Q: The target is a periplasmic heavy metal sensor from Acidobacteriaceae.

Target sequence: MGRWWDNPEVAKDLNLGNDQKQKMDDIFQQSRLKLIDLHASLQKEEAILDPLISADAPDEGKILAQIDKVAQARAELEKANARMLLSVRQVLTPDQWTKLKAARAERMAAGGPGHGGPEGPE

Starting nanobody, numbered sequentially: QVQLQESGGGLVQAGGSLRLSCAASGFTISFYVMGWYRQAPGKEREFVAAIPDEDSTIYADSVKGRFTISRDNAKNTVYLQMNSLKPEDTAVYYCAAKNILGMDGELYWGQGTQVTVSS

The two are predicted to dock like this:
Amino acid sequence: MGRWWDNPEVAKDLNLGNDQKQKMDDIFQQSRLKLIDLHASLQKEEAILDPLISADAPDEGKILAQIDKVAQARAELEKANARMLLSVRQVLTPDQWTKLKAARAERMAAGGPGHGGPEGPE
Amino acid sequence: QVQLQESGGGLVQAGGSLRLSCAASGFTISFYVMGWYRQAPGKEREFVAAIPDEDSTIYADSVKGRFTISRDNAKNTVYLQMNSLKPEDTAVYYCAAKNILGMDGELYWGQGTQVTVSS
């Protein structure tokens, strides 16, 4: 599994420049490191919440405060992911973007190479 | 944390209609090709429909003219309007999301919603 702009056929079809590929590589790497940290932070806050809710005598104040921390961690993760996607999108021209969307949809319909069926966490 | 939640399934008579919804969380669907797959008992999961943006759609031949996929980016939700339902449409329907900008082969799924079409 690789970044789609590393695929020579896709890069050729979209007429991607080397400067575009390098920009997307840089964005992806920097964002991936940040997203790993934020995801771990969210998982940590969720893990802290579970025993507070499951306690025999739940403490409302502690539970609500921890819910706020979970919500904030989730918001930071979602914003970081959106920033990454927006940055990559801005590297592409409108025509390149339209071509990429069509290619992805056709792959879903045709069961593209190596990933024609449902794959993922489930 | 990509999550997809389907709803709207149920039991319906042949010829009837259902509207499925898929609410997305942890991401904005604006960056995704959204779609639907279905799986009947004992069969492989098969493609139903995809919507890369509000202006284009792709359908499996078996559902063309009967099913309509749509999206509401503001509500972060995708829909499947199913009309003229047939017993052959009986399946678990899964919402699917493919990040347009994501890695090859990265595809997310919902938990599925049962659709049963009786004769």

A: All structures and binding effects here are computed predictions, not experimental measurements.

Q: What does K98L/D104P do?

A: It is predicted to be helpful and becomes the parent sequence. In the binder's CDR3, Lys98 sits near the like-charged target Arg104, while Asp104 forms a salt bridge with that arginine. Leu98 and Pro104 instead pack against target Arg104 and Arg107. Packing and reduced repulsion may outweigh losing the bridge and a backbone hydrogen bond to target Gly2.

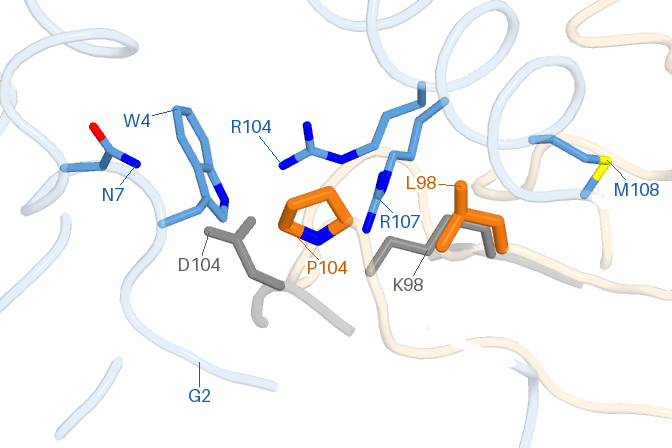
K98L/D104P, with old side chains gray, new ones orange and target residues, including Arg104 and Arg107, blue. Only one of the repeated predictions is pictured each time, with dashes for its possible hydrogen bonds; the text follows the consensus of the predictions, so the two can differ.

Q: And N99L/G105N?

A: Predicted binding is stronger, so both substitutions stay. Binder Asn99 only grazes target Leu85, whereas Leu99 packs against it, plausibly a better hydrophobic match. Binder position 105 makes little contact either way.

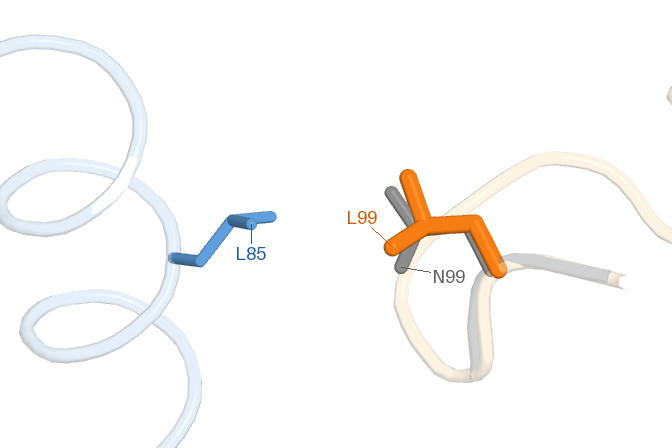
N99L beside target Leu85.

Q: How does P52N/G102A fare?

A: It scores far below the parent sequence. Binder Pro52 rests against target Lys101 and Ala105, and the Gly102 backbone hydrogen-bonds to target Arg104. The variant cannot be placed reliably, so its contacts are unknown.

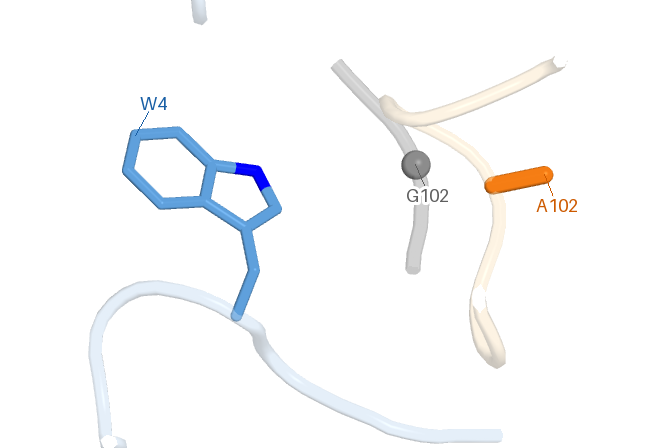
G102A overlaid on the parent pose, near target Trp4.

Q: What about G26N/M34I?

A: The pair is predicted to be harmless, but is not kept. Both CDR1 positions remain marginal: 26 brushes target Arg74 instead of Glu78, and 34 still skims target Met108.

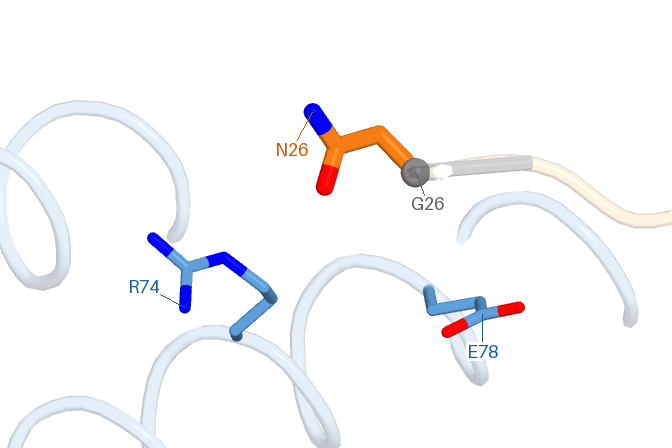
G26N with target Arg74 and Glu78.

Q: What happens with P52W/D53Q?

A: There is a predicted loss, so the parent sequence stands. In CDR2, Trp52 adds contact with target Ala102, while Gln53 trades a salt bridge to target Lys101 for a hydrogen bond and packing. The pose shifts, separating binder Pro104 from target Arg107. Added bulk or lost charge could be responsible.

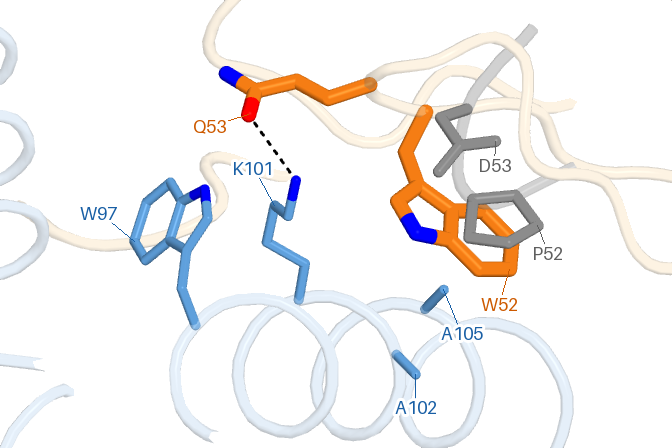
P52W/D53Q with target Lys101, Ala102 and Ala105.

Q: And M103E/N105D?

A: This variant scores about level and is set aside. Binder Glu103 keeps methionine's contact with target Trp4 but loses Gly2, and binder Asp105 hardly reaches target Arg107. Neither new charge finds a salt bridge.

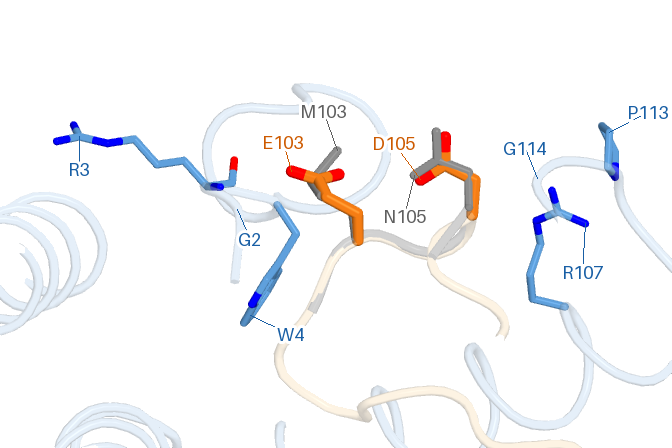
M103E/N105D near target Gly2, Trp4 and Arg107.

Q: What comes of G35E/E106D?

A: A large predicted loss rules it out. Binder Gly35 lies just within reach of target Met108, while Glu106 has no steady target partner. No dependable pose emerges, though a charged side chain at 35 might crowd the methionine.

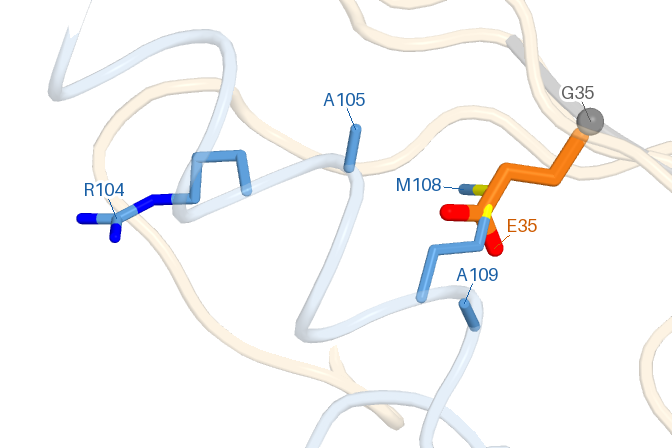
G35E overlaid on the parent pose, near target Ala105 and Met108.

Q: How about G102S/N105H?

A: Predicted binding is weaker, and neither substitution stays. Binder Ser102 retains the backbone bond to target Arg104, and His105 gains packing on target Arg107 and Met108. However, binder Leu101 loses target Arg89, and Pro104 loses target Arg104, suggesting a less favorable loop arrangement.

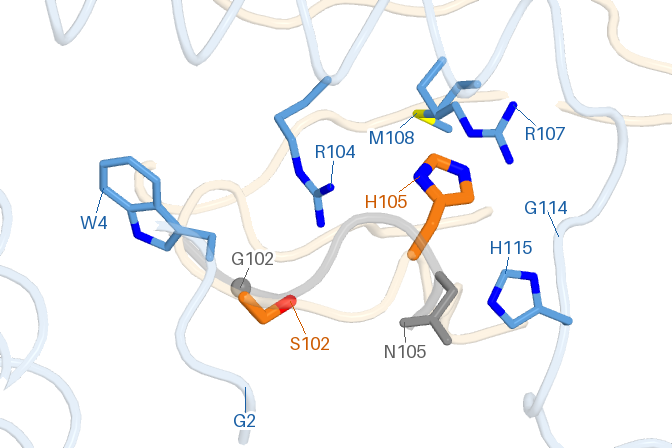
G102S/N105H with target Trp4, Arg104, Arg107 and Met108.

Q: What does S30G/L107F do?

A: It brings a predicted gain and becomes the parent sequence. Binder Leu107 packs only against target Pro113, whereas Phe107 also reaches target Arg107, Met108 and Gly112. The broader ring probably fills the space where the target's helix gives way to a loop. Binder position 30 has no steady contact before or after, though its contribution cannot be separated.

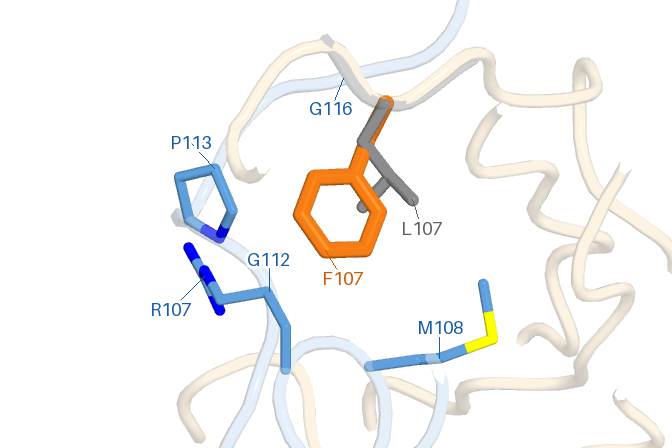
L107F with target Arg107, Met108, Gly112 and Pro113.

Q: And D55T/T57A?

A: Predicted binding is essentially unchanged, and the pair is not carried forward. Neither CDR2 position steadily touches the target in either version.

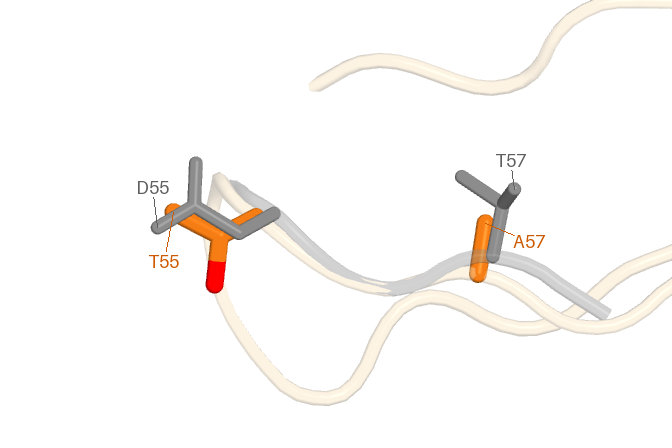
D55T/T57A, with no target residue close enough to draw.

Q: How does A97R/L101T compare?

A: It is predicted to be very harmful and is dropped. Binder Leu101 nestles against target Leu85, Arg89 and Trp97, while binder Ala97 grazes target Met108. Threonine may be too small and polar, or arginine too bulky, but there is no trustworthy pose to check.

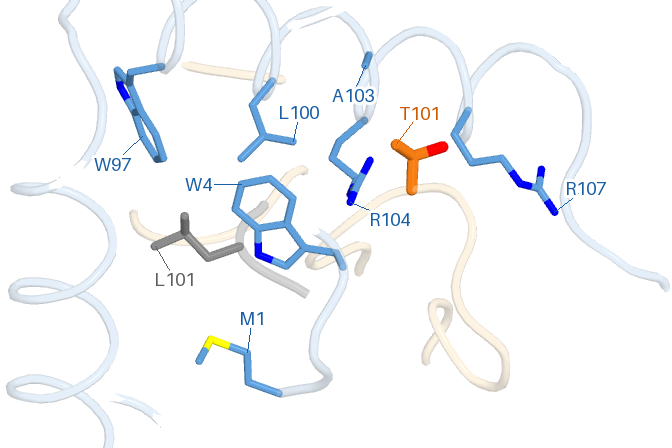
L101T overlaid on the parent pose, near target Trp4, Trp97 and Leu100.

Q: What about I100Q/G102D?

A: Predicted binding is much weaker, so the parent sequence remains. Binder Ile100 packs against target Trp97, Leu100 and Lys101, and both original residues bond to target Arg104 through their backbones. The variant's placement is uncertain, but polar side chains may suit this largely hydrophobic patch poorly.

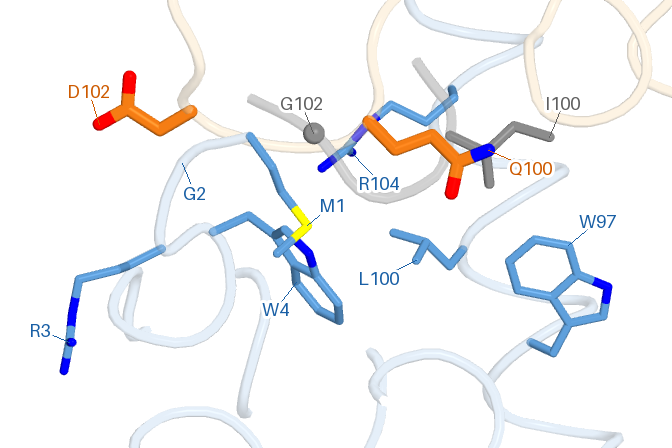
I100Q/G102D overlaid on the parent pose, near target Trp4, Trp97, Leu100 and Arg104.

Q: And A97S/G102Y?

A: This variant scores far below the parent sequence and is discarded. Binder Ser97, like alanine, skims target Met108. Tyr102 packs against target Trp4 and Arg104 but lacks glycine's backbone bond, and binder Met103 loses target Gly2 and Trp4. The ring may displace its neighbor.

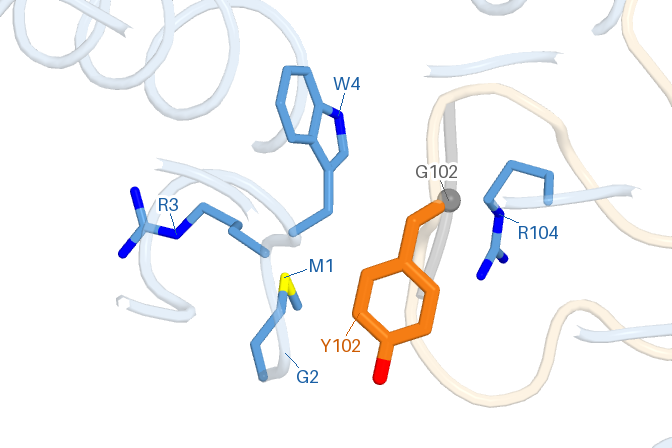
G102Y with target Gly2, Trp4 and Arg104.

Q: What happens with P104Y/N105G?

A: The predicted loss is large, and neither is retained. Binder Tyr104 still touches target Arg107, but loses proline's backbone bond to it and the packing on target Arg104. Gly105 gives up the hydrogen bond that Asn105 makes to target Arg107 in the current parent sequence. Together they probably loosen the hold on both arginines.

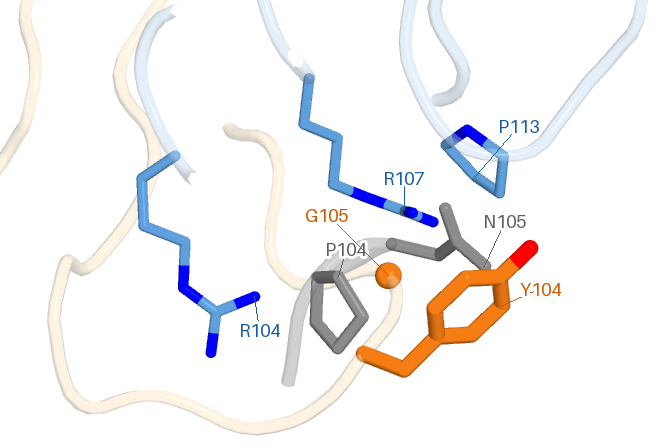
P104Y/N105G with target Arg104, Arg107 and Pro113.

Q: L99N/P104D restores two starting residues. How does it fare?

A: It is predicted to be harmful, so Leu99 and Pro104 stay. Binder Asn99 loses packing on target Met1 and Leu85, while Asp104 only brushes target Arg104, without recovering its original salt bridge. This fits a preference for nonpolar packing here.

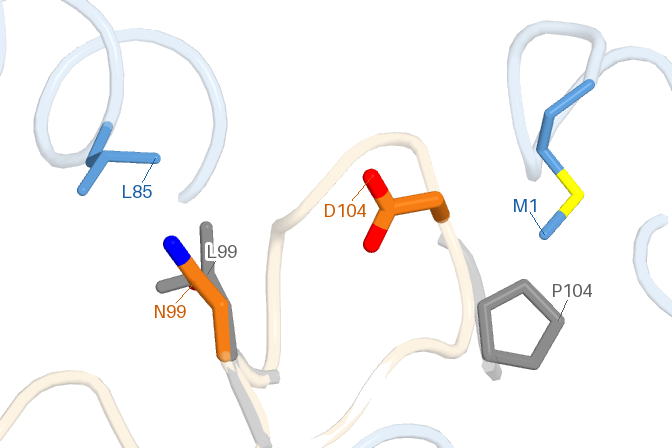
L99N/P104D near target Met1 and Leu85, with the parent overlaid on the new pose.

Q: And P104S/F107L?

A: It scores below the parent sequence and is not adopted. Binder Ser104 makes a backbone bond to target Arg104 but lacks proline's packing on the arginines. Binder Leu107 keeps only target Met108 among phenylalanine's partners. Reduced packing at either site could explain the result.

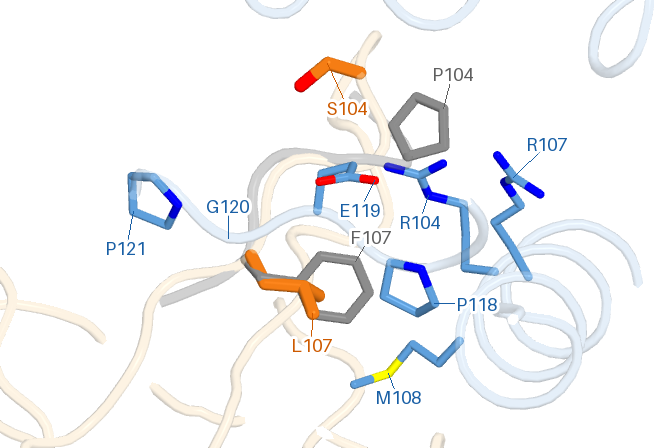
P104S/F107L with target Arg104, Arg107 and Met108.

Q: Which design is best overall?

A: The one carrying S30G/K98L/N99L/D104P/G105N/L107F, which scores far above the start and has a confidently predicted interface.

Its sequence: QVQLQESGGGLVQAGGSLRLSCAASGFTIGFYVMGWYRQAPGKEREFVAAIPDEDSTIYADSVKGRFTISRDNAKNTVYLQMNSLKPEDTAVYYCAALLILGMPNEFYWGQGTQVTVSS

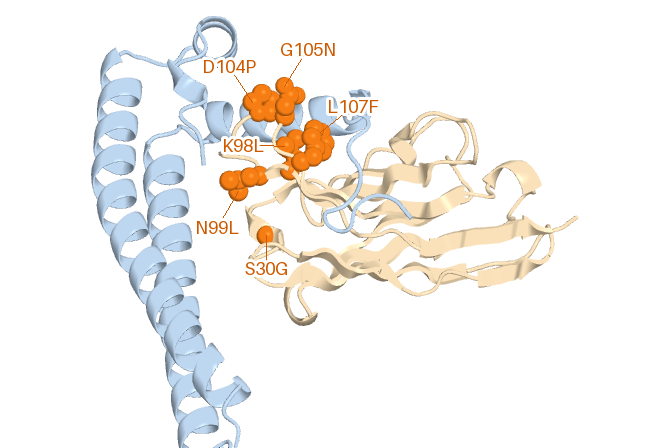
The final complex, with the target pale blue, the binder pale orange and the substituted side chains as orange spheres.

Q: What does this target want from a binder?

A: The predictions favor a largely hydrophobic CDR3, although paired substitutions leave individual contributions uncertain. Binder Leu99, Ile100 and Leu101 supply aliphatic side chains for the patch around target Leu85 and Trp97. Leu98 and Pro104 give target Arg104 and Arg107 nonpolar surfaces to lie against, and the aromatic Phe107 joins framework Tyr37 and Phe47 around target Met108. In CDR2, compact Pro52 and acidic Asp53 suit target Lys101.

The predictions also favor keeping binder Gly102, since every variant replacing it scores lower. They argue against polar replacements at binder positions 99 to 101, against losing Pro104 and, more tentatively, against large charged residues at 35 or 97.